Engineer: The target is a FRIGIDA-like protein from Trifolieae, possibly a single domain of it. The site is a helical surface where leucines and isoleucines lie among charged side chains, so a binder has to cover greasy patches without stranding the charges beside them. Our binder is a nanobody, numbered sequentially along its chain.

Target: MYLFYFLNGLINCEMFNFVKHLINRKQIVAAVRFSCAYNLDDKDHLVDMLREHVQNVKLICESSCKKTNSIEIKDKARDQEIASLGTVLQCISDNNLESTGQLHKEIDYRILELKAHKGN

Starting nanobody: QVQLVESGGGLVQAGGSLRLSCAASGFPIRRGSTYWYRQAPGKEREWVAAILSASGSTEYADSVKGRFTISRDNAKNTVYLQMNSLKPEDTAVYYCYVFLYQEYWGQGTQVTVSA

The two are predicted to dock like this:
């Protein structure tokens, strides 16, 4: 059965390469969804990837808001972050990724913060 | 199909109370964070209160703290806004808003507080 183990090794290698490809393209949620579908990674690491992604989309929004005094441009950036956070929440829910719900709670509070600042 | 229906608005004298309801259909209300907004004539829509999905924590705008209470009844799939000690400044159309991966708005219910 050595051929069976060798072929399984090649299949797993190709799947990991595809995940790396998605991550290099900044498609973090897609990479996590693919890893869940094929059991390529543990849930704690996948949640850590999503948490880093959440931090990155926050930094993008904050950077965009610092570059302008336009309420319209700021609110567009806030809406873009809210949409990105929605995709993360759906990924967590669809894949049962969190036992504590800590990232979900952080995202809920960030969305509230963004909604409270709309129009400013 | 997600739908939100507000009710409980009306005319009340200053110092009075009203309870608004936001009944959800097409999804369990507990899965989304629920927000109340209001819009007075000639003003922009403003946030009033929120109840968060995961924690169930509540937050309020400074103008309503201590007077308004948001709550959730999962069995009835409904979020409430209890409004006490109402002031003429609270006169507005009140909107229920739910974030469940994307945003959903109700139709609004009129609250009028007479002096």

Analyst: All structures and binding outcomes here are computed, not measured. In the starting model, the nanobody's CDR2 loop lies against the target's stretch from H104 to L112, while CDR3 reaches I82 through S93, plus I111 and K115.

Engineer: The first mutant combines F99L and Y101M in CDR3. F99 rests against the target's I82, G86 and I111, while Y101 touches L89 and Q90 and hydrogen-bonds to S93. Is binding up, down or flat?

Analyst: Down, by prediction. The mutant finds no reliable placement. Losing the broad aromatic rings may leave this patch poorly covered, though the substitutions can't be judged separately.

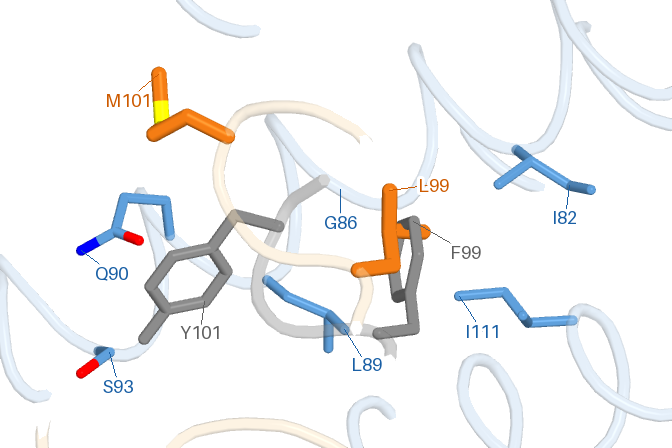
F99L and Y101M near the target's I82, G86, L89, Q90, S93 and I111, with old side chains gray, new ones orange and target residues blue. Here and below, any dashes link polar atoms that lie close in one sampled model; the description keeps to bonds found in a majority of the models.

Engineer: Take R31K in CDR1 with G56D in CDR2, where neither original residue keeps contact with the target. Does that damage binding?

Analyst: It does; predicted binding suffers, and the docking becomes uncertain. The contacts don't explain why. We keep the starting design.

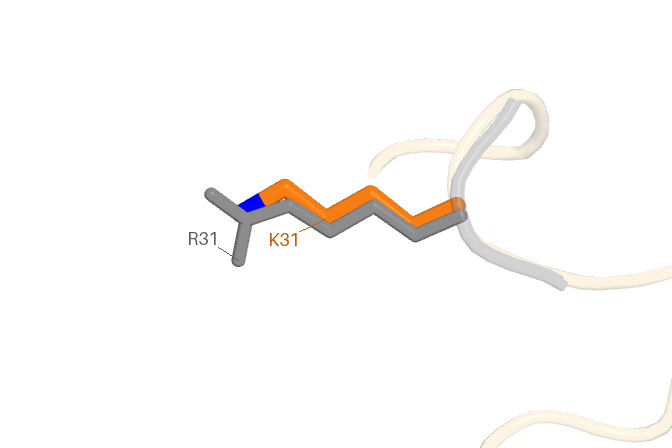
R31K, with no target residue close enough to draw.

Engineer: How would binding shift with S53A in CDR2 and E103D in CDR3? The backbone of S53 hydrogen-bonds to the target's D108, and E103 forms a salt bridge with its K115.

Analyst: It is predicted to strengthen, making this the best design so far. Both interactions survive: a backbone bond needs no serine hydroxyl, and aspartate keeps the negative charge on a shorter arm. Which substitution helps is unclear.

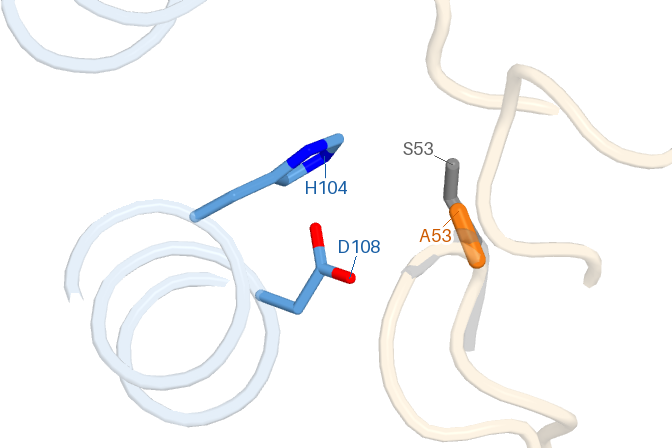
S53A beside the target's H104 and D108.

Engineer: R30 in CDR1 has no lasting contact with the target. Does R30S make a stronger partner than the best design so far?

Analyst: No, an equivalent one in the model. Serine stays clear of the target too, which probably explains the indifference. R30 stays.

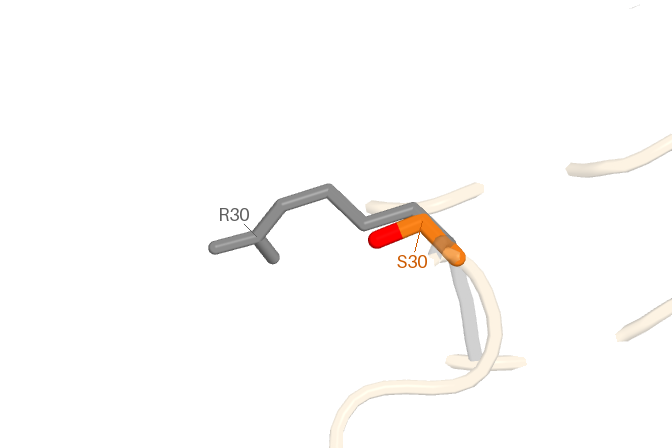
R30S, with no target residue near enough to show.

Engineer: Does the nanobody bind better with P28A in CDR1 plus T58P and E59Q in CDR2? Of the original residues, only E59 touches the target, at L112.

Analyst: Yes, it is predicted to bind better, and all three carry forward. Q59 still meets L112, while A28 and P58 stay off the target. A neutral amide may suit that leucine better than a charge, or proline may stiffen the backbone, but neither effect is isolated.

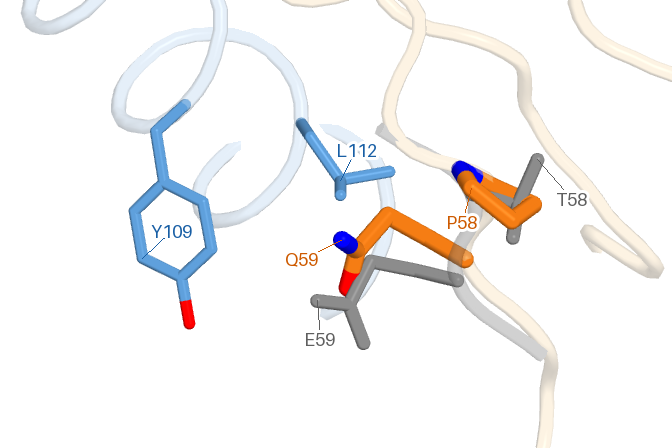
E59Q and T58P with the target's Y109 and L112.

Engineer: Now Y101L alone. In the current model, the tyrosine lies against the target's L89 and Q90. Up, down or flat?

Analyst: Sharply down in the prediction, with no dependable binding arrangement. Hydrophobicity alone seems insufficient here. Leucine lacks tyrosine's reach, flat face and hydroxyl, which plausibly suit this partly polar patch.

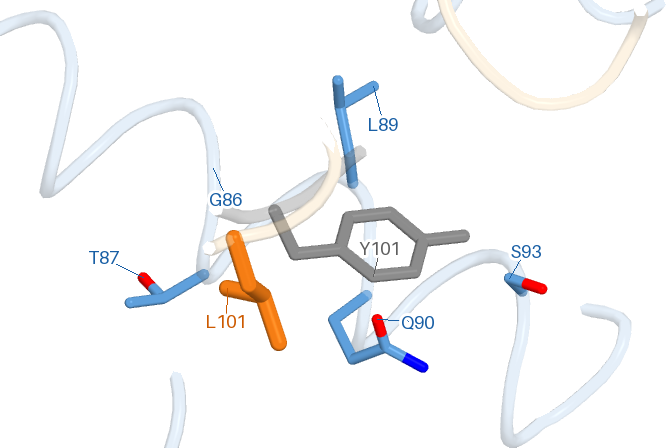
Y101L among the target's G86, T87, L89, Q90 and S93.

Engineer: Do L52D in CDR2 and Y97R in CDR3 damage binding? L52 nestles against the target's D108, Y109 and L112, and Y97 leans on its K115 and hydrogen-bonds to it.

Analyst: They do; predicted binding suffers badly, and no convincing complex forms. Each substitution puts a charge near a like one, aspartate by D108 and arginine by K115, so either could be responsible.

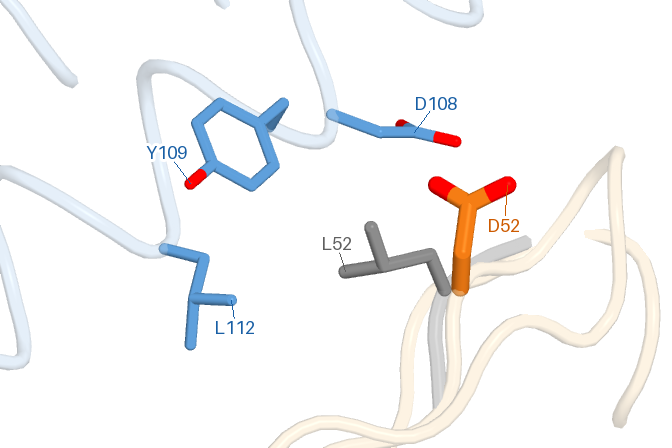
L52D laid onto the earlier design's pose, with the target's D108, Y109 and L112.

Engineer: How would binding shift with Y97F and F99L? Y97 has that bond to the target's K115, and F99 covers its I82, G86 and I111.

Analyst: It is expected to weaken greatly, with the nanobody's position unresolved. Position 97 loses its hydroxyl and 99 its ring. F99L has now appeared in two weaker mutants, which makes it a suspect, though never on its own.

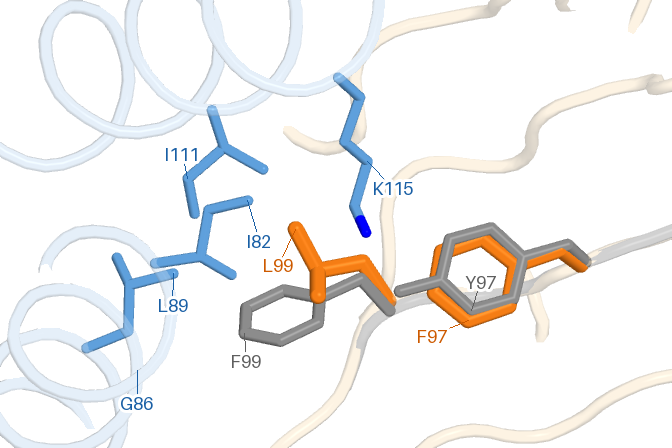
F99L and Y97F laid onto the earlier design's pose, near the target's I82, G86, L89, I111 and K115.

Engineer: Do G56N and Y97W give the target a stronger partner? G56 makes no regular contact, while Y97 touches and hydrogen-bonds to the target's K115.

Analyst: Yes, a far stronger one by prediction, and this becomes the best design so far. N56 stays off the target, W97 only grazes K115, and the nanobody's F99 now meets that lysine. The old hydrogen bond appears dispensable. A phenyl ring against lysine's long carbon chain may be useful, but neither substitution can take sole credit.

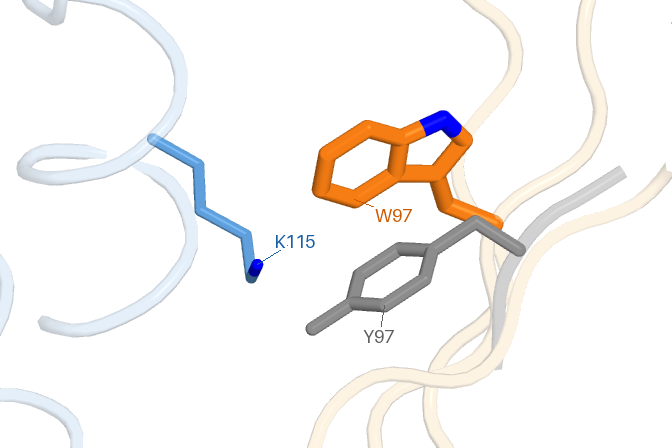
Y97W next to the target's K115.

Engineer: Y35 in CDR1 now sits against the target's L112 and K115. Does the nanobody bind better with Y35W?

Analyst: No, much worse in the model, which offers no trustworthy docking. Tryptophan's larger ring system may not fit the space that tyrosine fills.

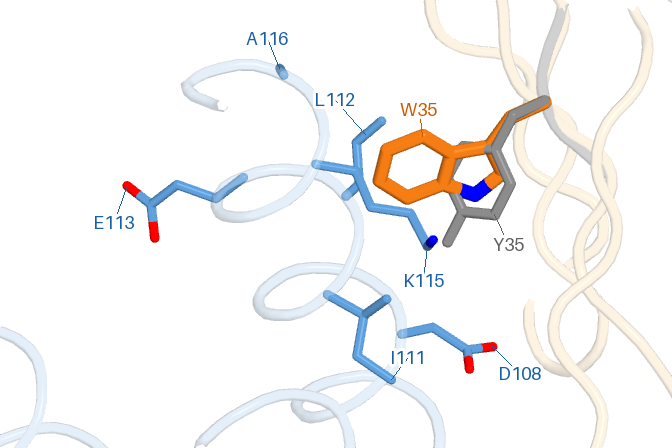
Y35W laid onto the earlier design's pose, with the target's D108, I111, L112, K115 and A116.

Engineer: Next, A54E in CDR2 with Y101H. A54 touches the target's H104 and K105, and its backbone bonds to D108. Y101 meets L89 and Q90 and again hydrogen-bonds to S93. Up, down or flat?

Analyst: Steeply down, as computed. E54 keeps alanine's contacts and adds the target's G101. H101 still touches L89 and Q90, but bonds to Q90 instead of S93. Histidine may be too short for S93, or glutamate may sit uneasily near D108. An added contact doesn't guarantee a gain.

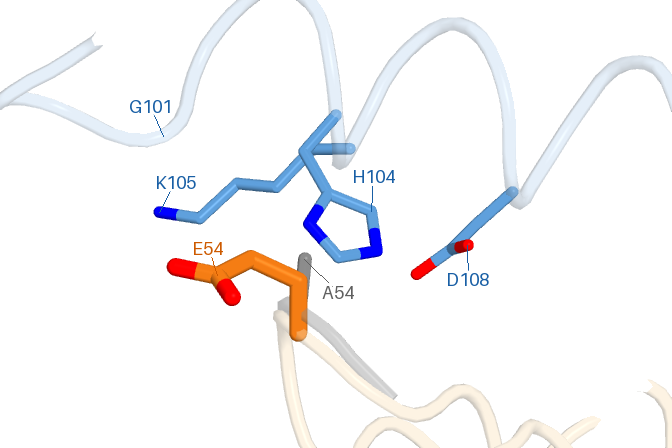
A54E with the target's G101, H104, K105 and D108.

Engineer: Do L52I, A53V and F99W together damage binding? L52 touches the target's D108, Y109 and L112, the A53 backbone bonds to D108, and F99 meets I82, G86, I111 and K115.

Analyst: They do, severely, according to the prediction. I52 loses L112, and V53 only brushes H104 and D108, without the backbone bond. W99 adds L89, and the nanobody's A54 and Y101 pick up packing against D108 and G86 respectively. But its S55 leaves K105, and Y101 loses the S93 bond. Branching near the CDR2 backbone, or extra bulk at 99, may shift the whole fit.

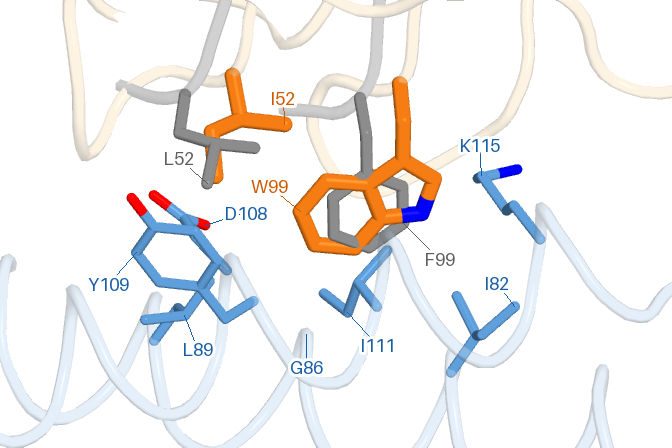
F99W and L52I with the target's I82, G86, L89, D108, Y109, I111 and K115.

Engineer: How would binding shift with Y35D and F99M? Y35 covers the target's L112 and K115, and F99 spans I82, G86, I111 and K115.

Analyst: It is predicted to weaken a great deal, leaving no credible complex. Aspartate would put a short, charged group beside a leucine, and methionine trades a rigid ring for a flexible chain. Either could undo the packing.

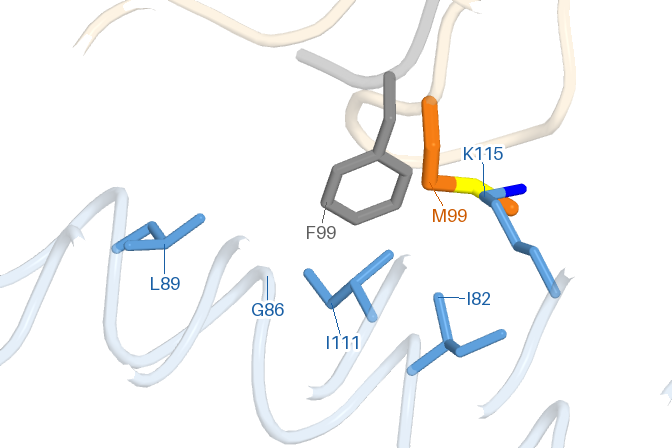
F99M laid onto the earlier design's pose, near the target's I82, G86, L89, I111 and K115.

Engineer: Do Y35R, L52V and Y101A make a stronger partner? Y35 meets the target's L112 and K115, L52 its D108, Y109 and L112, and Y101 its L89, Q90 and S93.

Analyst: No, a far weaker one in the prediction, with no settled placement. Arginine brings positive charge toward K115, while valine and alanine shrink side chains that cover the target. All are plausible causes.

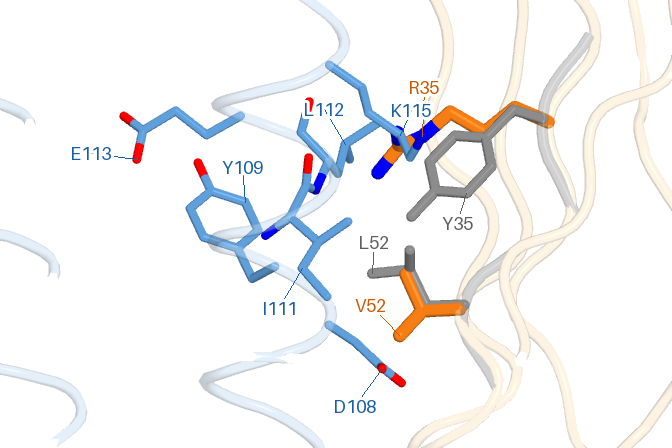
Y35R and L52V laid onto the earlier design's pose, with the target's D108, Y109, I111, L112 and K115.

Engineer: Does it bind better with A53G and F99M? A53 bonds through its backbone to the target's D108, and F99 lies over I82, G86, I111 and K115.

Analyst: No, predicted binding is much worse, and the orientation is uncertain. Glycine could make the same bond but may loosen the loop. Methionine at 99 is again suspect, though again not isolated.

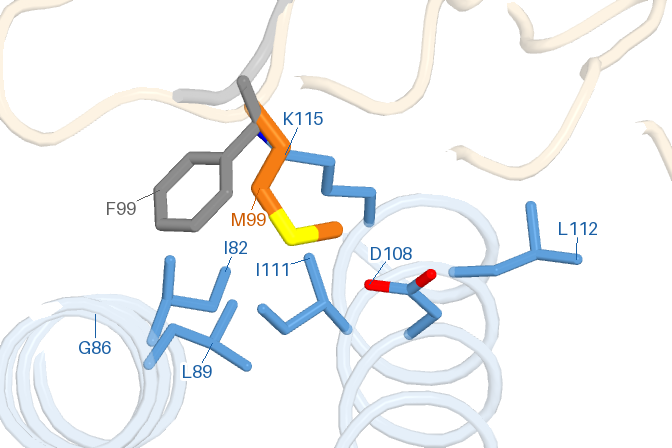
F99M laid onto the earlier design's pose, among the target's I82, G86, L89, D108, I111, L112 and K115.

Engineer: W97 makes only glancing contact with the target's K115. With W97V, is binding up, down or flat?

Analyst: Up, by prediction, so this is the best design so far. V97 has no persistent target contact, so direct interactions don't explain the gain. A compact residue may leave its neighbors more room to settle around K115.

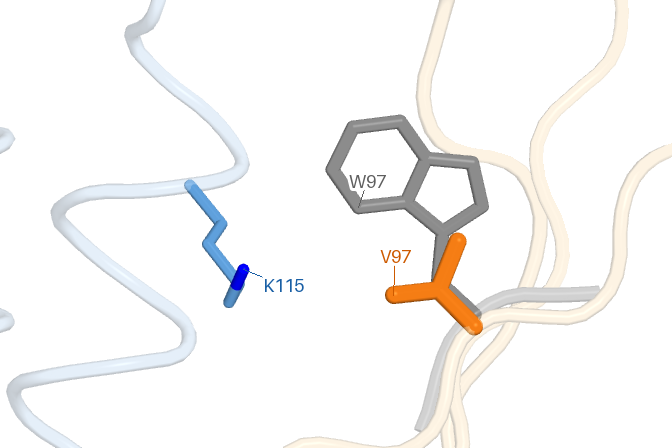
W97V near the target's K115.

Engineer: With V97 in place, does Y35W damage binding? Y35 still rests against the target's L112 and K115.

Analyst: It does; modelled binding falls sharply. W35 keeps both contacts and adds I111, but the nanobody's framework residue W47 loses L112 and A116, and its F99 loses K115. The larger ring seems to gain its contact at its neighbors' expense.

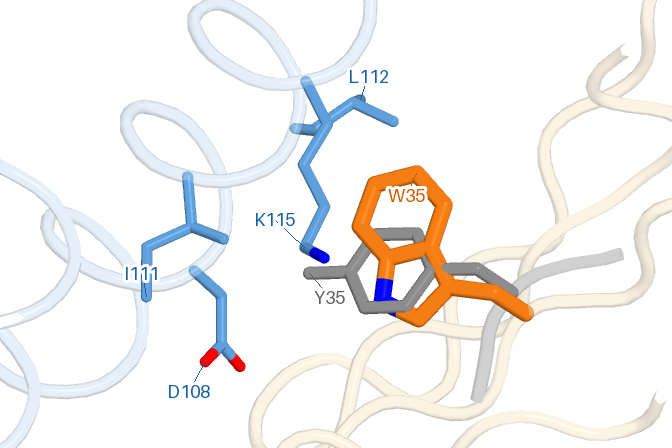
Y35W with the target's D108, I111, L112 and K115.

Engineer: Which design is best overall, and what does this target want?

Analyst: The best carries P28A, S53A, G56N, T58P, E59Q, Y97V and E103D. It is predicted to bind far better than the start, with a confidently modelled interface.

Final nanobody: QVQLVESGGGLVQAGGSLRLSCAASGFAIRRGSTYWYRQAPGKEREWVAAILAASNSPQYADSVKGRFTISRDNAKNTVYLQMNSLKPEDTAVYYCVVFLYQDYWGQGTQVTVSA

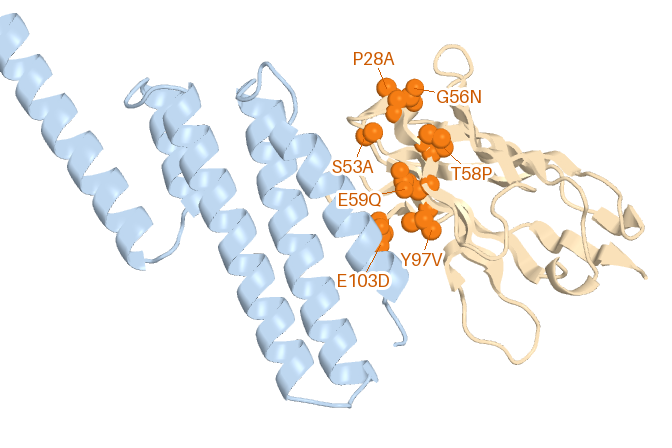
The whole final complex, with the target pale blue, the binder pale orange and side chains that differ from the start as orange spheres.

Analyst: The predictions favor keeping the original aromatic and hydrophobic core and adjusting its edges. The nanobody's Y35, W47, L52 and Q59 surround the target's L112. F99 covers the target's I82, G86, I111 and K115, while Y101 lies along L89 and Q90 and bonds to S93. Small residues at binder positions 53 and 54 offer backbone bonds to the target's D108, with S55 against K105. An acidic residue at 103 pairs with the target's K115, and position 97 does well with a compact valine that needs no target contact.

The predictions argue most directly against tryptophan at binder position 35 and leucine at 101, each tested alone. Replacing L52 or F99, or putting like charges near the target's D108 or K115, also looks unfavorable, though that evidence comes only from combined substitutions.